# Fitting a nanobody to a mixed polar and hydrophobic site on DsrE

This site on the sulfur reduction protein DsrE, from a Candidatus Bathyarchaeota archaeon, posed a problem of mixed chemistry. Tyrosines and aliphatic side chains lay among acidic residues and exposed backbone, so a binder had to cover greasy surface without leaving polar groups unpaired.

Target sequence: MVKILIVISKPPSSRVVDGFYITLGIVGEVEVNIILIDDGVYCAIRGQKGLNMPSVEDCIYSLYPEARVYAYKSSLVSRGVEPIEIVEIVKTIDEDEALKLIRSSEVIINI

Starting nanobody (VHH): QVQLQESGGGLVQPGGSLRLSCAASGTASSLLAAGWYRQAPGKERELVASINVGSSAYYAESVEGRFTISRDNVKNTLYLQMNSLKPEDTAMYYCRDFFTGSWGQGTQVTVSS

Structure prediction before any mutation:
């Protein structure tokens, strides 16, 4: 099974949400993991819900556990985001774990 | 738009059970991925349980083993079976549709002796 890594480096937006929903359409065909880096780690902050609009948090729970979402620890720390602020099912990973994830992936897509 | 209505809340003693329902009206694509949130007085709304399109469920650690989320696609209804209820489960419970971002109005659950 092809292993895809989706890299998100931009903060929450309708395009990021759309990218998550497109991911939902393929998770049964391929193995998908999502890593949040740089400003993308803001996508992991819980409680960012608009009225009558799906949020990144909704997408994360809609994908779980078929596509796992990871947040890069260095990016969280440099932005002052504490673990209590993050959606519970997003796993925080260090550099070694991130490199393992990258090395095990056959396709890398930047969004 | 999807309209969501919760029901099944009430007053119950510790150790008791309640079954919450969330009925969706509107589009046929309601509650394909959805969850139950709760908000206790003075606290932020938190996810309690979710169910994805493939019917895989997630549970917050505080309720795992006691609560069960389920869905009836024919009735467009989401359920939360709550067993072994504790006073700390006291909250307003809300249903959310993850594809539309719609909220229900909430149903109160009060666990007290």
């Amino acid at each position: 099974m092809v292993k895809i890594l989706i890299v998100i480096s931009k903060p929450p937006s309708s395009r990021v949400v759309d990218g998550f929903y497109i991911t939902l359409g393929i998770v049964g065909e391929v193995e998908v993991n999502i890593i949040l880096i740089d400003d993308g780690v803001y996508c992991a902050i819980r409680g960012q819900k608009g009225l009558n609009m799906p949020s990144v948090e909704d997408c994360i729970y809609s994908l779980y556990p078929e596509a796992r979402v990871y947040a890069y620890k260095s990016s969280l720390v440099s932005r002052g985001v504490e673990p209590i602020e993050i959606v519970e099912i997003v796993k925080t990973i260090d550099e070694d774990e991130a490199l393992k994830l990258i090395r095990s992936s056959e396709v890398i897509i930047n969004i | 738009q999807v309209q969501l209505q919760e029901s099944g809340g009430g007053l119950v003693q510790p150790g008791g059970s309640l079954r919450l329902s969330c009925a969706a009206s509107g589009t046929a694509s309601s509650l394909l991925a959805a969850g139950w949130y709760r908000q206790a007085p003075g606290k932020e709304r938190e996810l309690v349980a979710s169910i994805n399109v493939g019917s895989s469920a997630y549970y917050a650690e505080s309720v795992e083993g006691r609560f069960t989320i389920s869905r009836d696609n024919v009735k467009n209804t989401l359920y939360l079976q709550m067993n072994s209820l504790k006073p700390e489960d006291t909250a307003m419970y809300y249903c959310r549709d993850f594809f539309t971002g719609s909220w229900g109005q909430g149903t109160q659950v009060t666990v007290s002796s």

Numbering runs sequentially along each chain rather than by an antibody scheme. All structures and effects here were computed, and none was confirmed by experiment. Each variant was compared with the parent sequence, meaning the best design up to that point.

## CDR2 and CDR3 around the target's Y61 and M53

With Y58→G and T100→F together, predicted binding suffered badly. The binder's Y58, in CDR2, had packed against the target's Y61, Y64 and I89, while T100, in CDR3, had made a backbone hydrogen bond with the target's M53. The variant had no reliable pose. Removing a ring that covered three residues was a plausible cause, though the two substitutions were not separated.

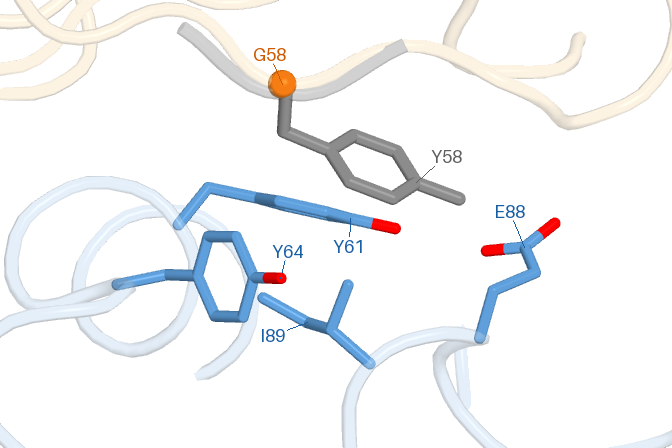
Y58→G laid onto the parent's pose near target Y61, Y64 and I89, with the old side chain gray, the new one orange and target residues blue. These views use one predicted model apiece and draw its polar contacts as dashes; the text follows the consensus of the predictions, so the two can differ.

The modeled complex suggested that G101→Y greatly loosened binding. This CDR3 glycine had only grazed the target's G50, N52, M53 and P54, and with tyrosine there the binder could not be placed with confidence. The position probably needed either glycine's small size or its backbone freedom.

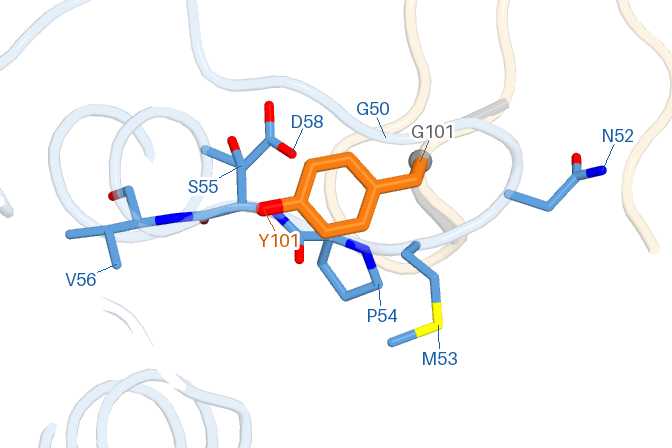
G101→Y overlaid on the parent's pose, beside the target stretch from G50 to V56.

For F98→L, the computed verdict was strongly detrimental. In CDR3, F98 had rested against the target's D58 and Y61, with its backbone hydrogen-bonded to the target's Y21. No dependable complex emerged with leucine, which suggested that hydrophobicity could not stand in for a flat aromatic ring.

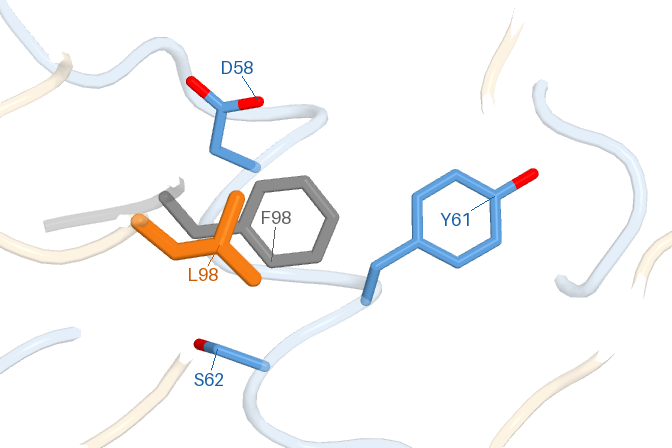
F98→L with target D58, Y61 and S62.

With S50→L and S56→H in CDR2, the predicted interaction was severely undermined. S50 had just brushed the target's Y61, whereas S56 had packed on the target's P65 and hydrogen-bonded to its E66. The binding mode became uncertain. Crowding and the loss of a hydroxyl partner for the glutamate could both have contributed.

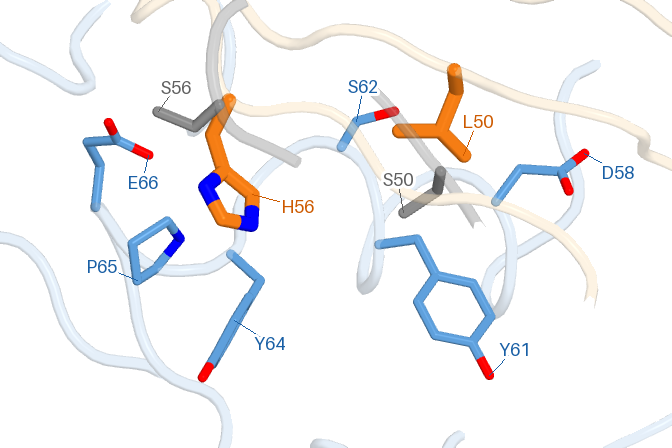
S50→L and S56→H near target Y61, P65 and E66.

The predicted outcome of T100→E was essentially no change. Glutamate kept threonine's backbone hydrogen bond to the target's M53. A main-chain contact can survive a change of side chain, which likely explained why the added charge mattered so little. The parent sequence kept threonine.

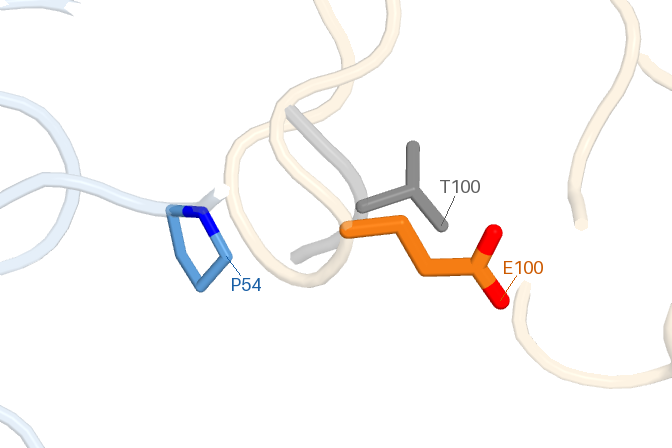
T100→E beside target P54.

Taken together, A33→K, F98→W and F99→W amounted to a steep downgrade in modeled binding. A33, in CDR1, had packed on the target's S62, F98 on its D58 and Y61, and F99 on its Y21 and L24. All three side chains grew at sites already in contact, and no trustworthy pose remained. Overpacking seemed likely but could not be pinned on one position.

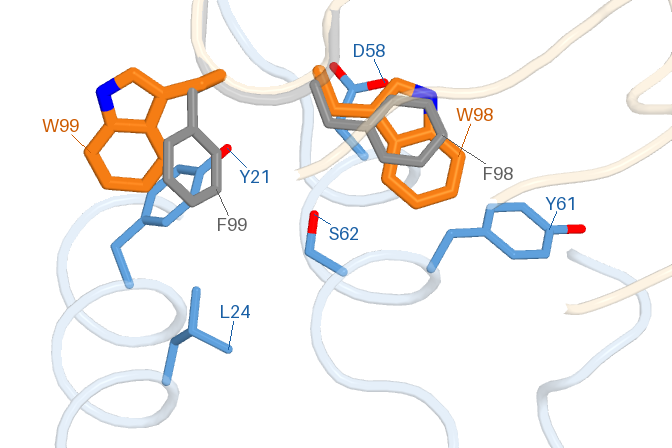
F98→W and F99→W laid onto the parent's pose among target Y21, L24, D58, Y61 and S62.

With F98→H, predicted binding suffered heavily. Histidine kept an aromatic ring at the position facing the target's D58 and Y61, yet gave no convincing complex. Read alongside leucine, this suggested that a smaller, more polar ring was also a poor replacement for a six-membered one.

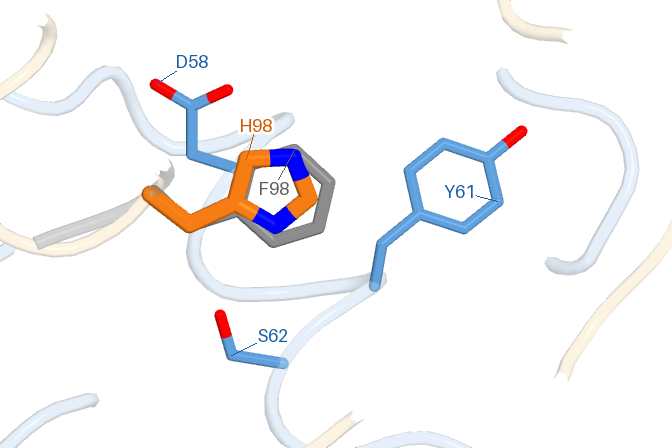
F98→H with target D58, Y61 and S62.

The model suggested that combining S56→A, Y58→D and G101→F weakened binding drastically. The variant gave up the hydroxyl that bonded to the target's E66, replaced the ring on the target's Y61, Y64 and I89 with a carboxylate, and added bulk where tyrosine had already fared poorly. Any of these could have explained the lack of a credible pose. The starting design remained the parent sequence.

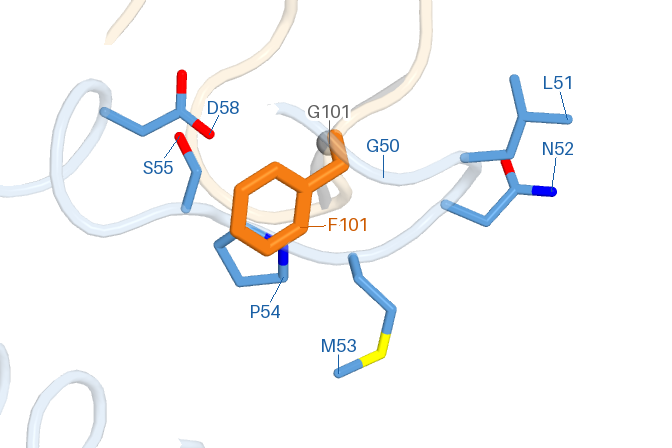
G101→F overlaid on the parent's pose near target G50, N52, M53 and P54.

## CDR2 along the target's S62 to E66

For N52→S in the binder, the computed verdict was beneficial. Asparagine had packed on the target's S62 and hydrogen-bonded to both its Y64 backbone and its E66. Serine gave up the packing but kept both bonds. Meanwhile the binder's V53 gained packing and a backbone hydrogen bond with the target's S62, and F98 reached that residue too. The shorter side chain apparently let the loop settle closer, and this variant became the parent sequence.

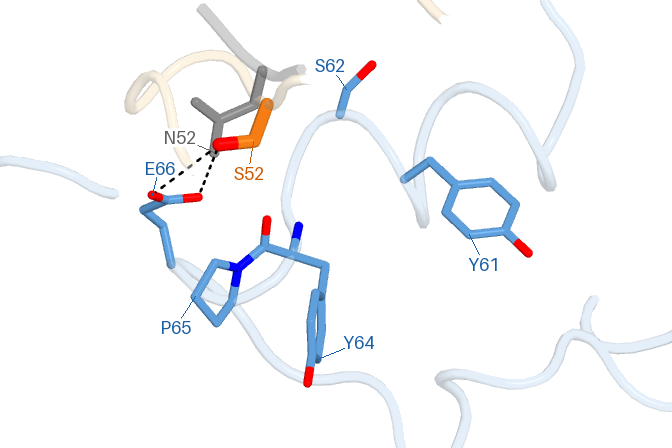
N52→S with target S62, Y64 and E66.

With S50→G and S52→R, the predicted interaction was badly undermined. S50 had by then been packing on the target's Y61, and S52 held the bonds to the target's Y64 and E66. Arginine might look like a natural partner for glutamate, but the variant had no reliable pose. It may have been too long for the space, although the glycine could also have been responsible.

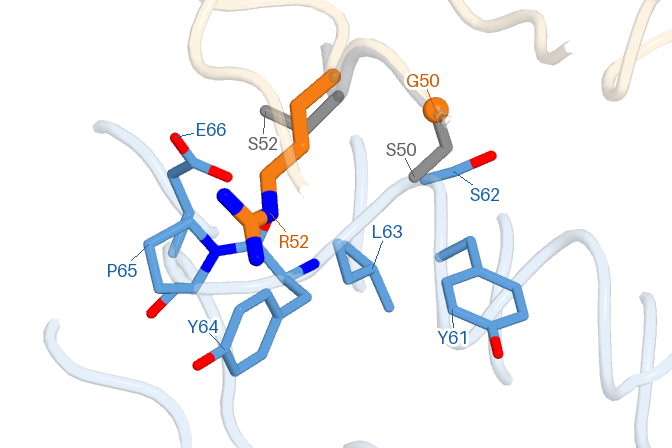
S50→G and S52→R laid onto the parent's pose along target Y61 to E66.

The outcome of S56→H on its own was a predicted loss. Histidine packed on the target's Y64 and P65 but did not keep serine's hydrogen bond to E66. The binder's S52 picked up packing on the target's S62 yet also lost its bond to E66, while Y58 came off the target's Y64 and F98 off its S62. The new packing seemed a poor trade for both bonds to the carboxylate.

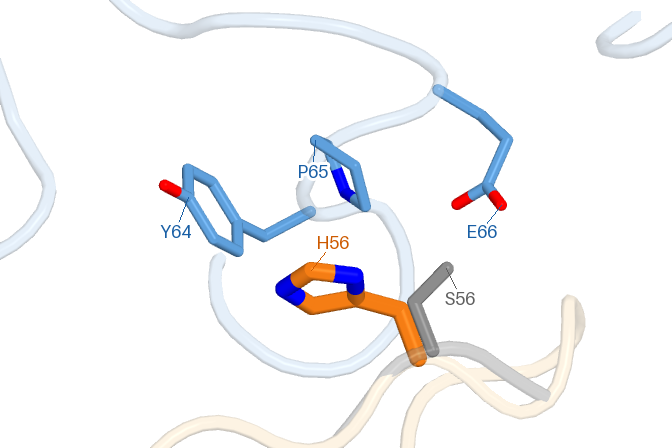
S56→H beside target Y64, P65 and E66.

S52→T was a major downgrade in modeled binding. Threonine still offered a hydroxyl for the target's Y64 backbone and E66, but the binder could no longer be placed confidently. Since the longer asparagine had been accommodated, the trouble was probably branching close to the backbone rather than size alone. Serine stayed.

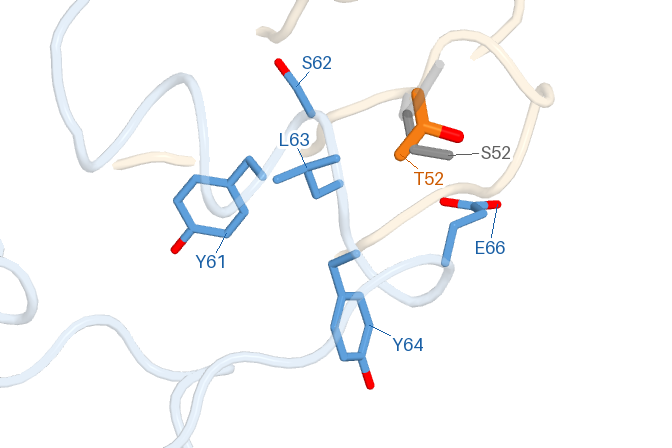
S52→T overlaid on the parent's pose near target S62, Y64 and E66.

## The target helix bearing Y21, L24 and V27

With G54→L and F99→L, predicted binding improved. The binder's G54, in CDR2, had hardly reached the target's E66, whereas leucine packed on both V27 and E66. At position 99, packing on the target's L24 gave way to a backbone hydrogen bond with its Y21. The framework residue E44 gained a salt bridge to the target's R46, while V53 and F98 lost their packing on the target's S62. Covering the nonpolar V27 was a plausible source of the gain, but neither substitution was tested alone. Both entered the parent sequence.

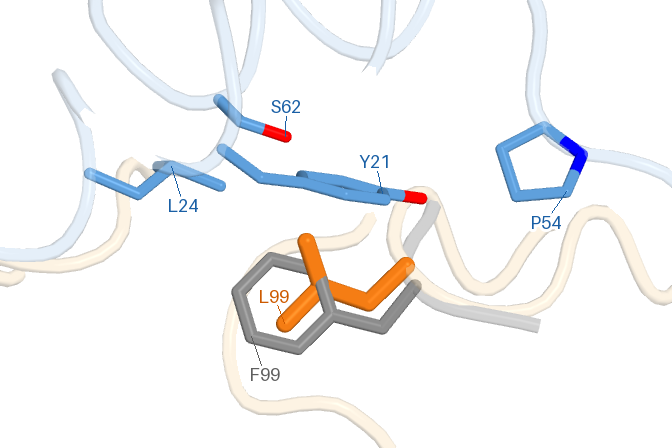
F99→L with target Y21, L24, P54 and S62.

The modeled complex suggested that A33→T, V53→I and S55→G together tightened binding. T33 kept alanine's packing on the target's S62 and added a hydrogen bond to it. I53, like valine, packed on the target's L24 and bonded to S62 through the backbone. Position 55 made no lasting contact either way.

Elsewhere, the binder's L54 reached the target's G28 and F98 regained its S62, while the E44 salt bridge and the packing of S50 on the target's Y61 disappeared. The new hydroxyl pairing may have helped, but the credit belonged to the set, and all three were carried forward.

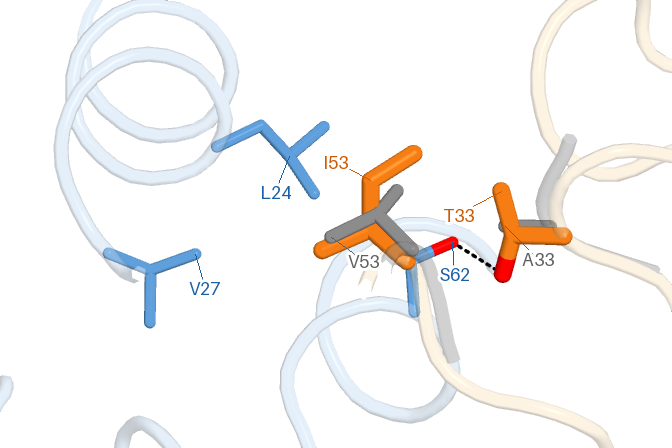
A33→T and V53→I near target L24, V27 and S62.

## The target's Y61 and its flanks

For S50→R with L99→R, the computed verdict was sharply detrimental. S50 had made only glancing contact with the target's Y61, and L99 by then only skimmed its Y21, L24 and P54. The variant yielded no dependable complex. Light contact did not necessarily mean spare room, and these largely nonpolar neighbors offered little to compensate for burying a charge.

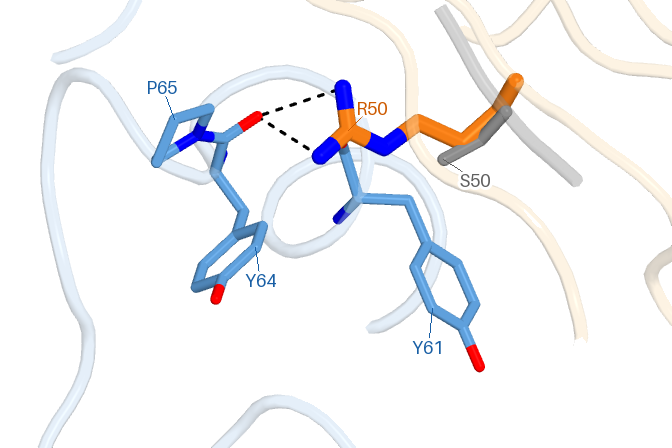
S50→R near target Y61, Y64 and P65.

With L54→Y, Y58→D and T100→P, the predicted interaction was deeply undermined. L54 had fitted against the target's V27, G28 and E66. Y58 had covered the target's Y61, Y64 and I89 and now also hydrogen-bonded to its E88, a neighbor that aspartate could repel. T100 had lain lightly against the target's N52 to P54, and proline would restrict that stretch of backbone. With no credible pose, these possible costs could not be told apart.

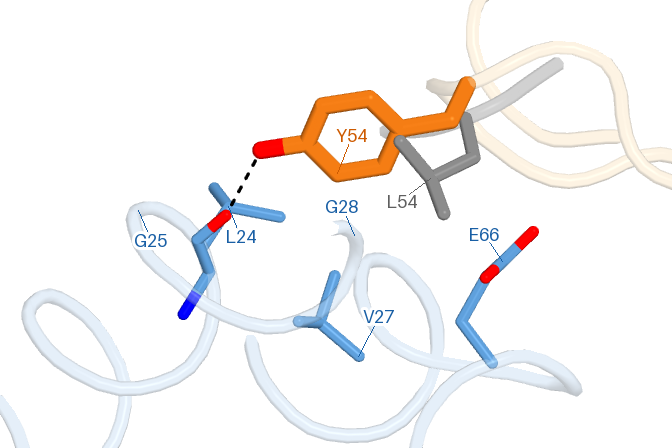
L54→Y with target L24, V27, G28 and E66.

The predicted outcome of F98→Y was no appreciable change. Tyrosine packed on the target's D58, Y61 and S62 just as phenylalanine had. The binder's S50 regained contact with the target's Y61, while Y37 lost its hydrogen bond to the target's E57 and L54 slipped off its G28. Unlike leucine and histidine, tyrosine preserved the six-membered ring, which appeared to be what mattered. The parent sequence kept phenylalanine.

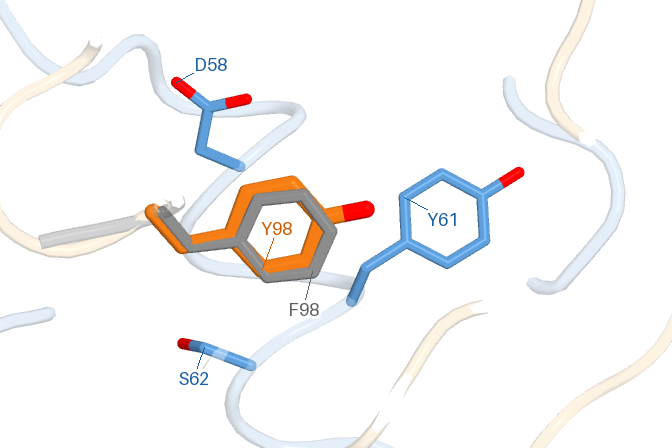
F98→Y with target D58, Y61 and S62.

## The assembled interface

The best design carried A33→T, N52→S, V53→I, G54→L, S55→G and F99→L. Its predicted binding was far better than that of the starting nanobody, and its interface was modeled with confidence.

Best design: QVQLQESGGGLVQPGGSLRLSCAASGTASSLLTAGWYRQAPGKERELVASISILGSAYYAESVEGRFTISRDNVKNTLYLQMNSLKPEDTAMYYCRDFLTGSWGQGTQVTVSS

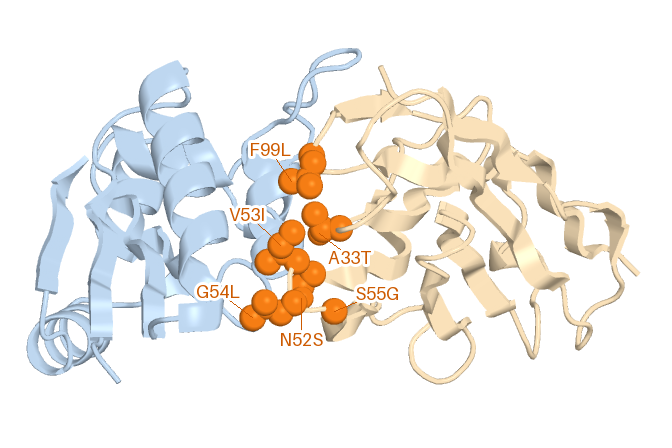
The whole final complex, with the target pale blue, the binder pale orange and side chains that differ from the start as orange spheres.

The predictions favored aromatic and aliphatic cover around the target's Y61, supplied by the binder's L47, Y58 and F98. Position 98 did best with phenylalanine or tyrosine. Every variant that removed Y58 fared poorly, although each carried other substitutions. Aliphatic residues at binder positions 53 and 54 covered the target's L24, V27 and G28.

On the polar side, the predictions favored small hydroxyl side chains, with serines at binder positions 52 and 56 bonding to the target's E66 and, as part of a combined change, T33 bonding to its S62. The binder's R96 formed a salt bridge with the target's D58, Y37 bonded to its E57, and both joined W103 in packing on its K49, though none of the three was varied. G101 paired with the target's N52 backbone, while neighboring position 100 tolerated either threonine or glutamate.

The predictions argued against leucine or histidine at binder position 98, threonine at 52, histidine at 56 and a large ring at 101. Long basic side chains at 33, 50, 52 and 99 also looked unpromising, though they were seen only in combinations. Overall, the modeled site preferred rings and aliphatic groups on its nonpolar patches and compact residues wherever the two backbones came close.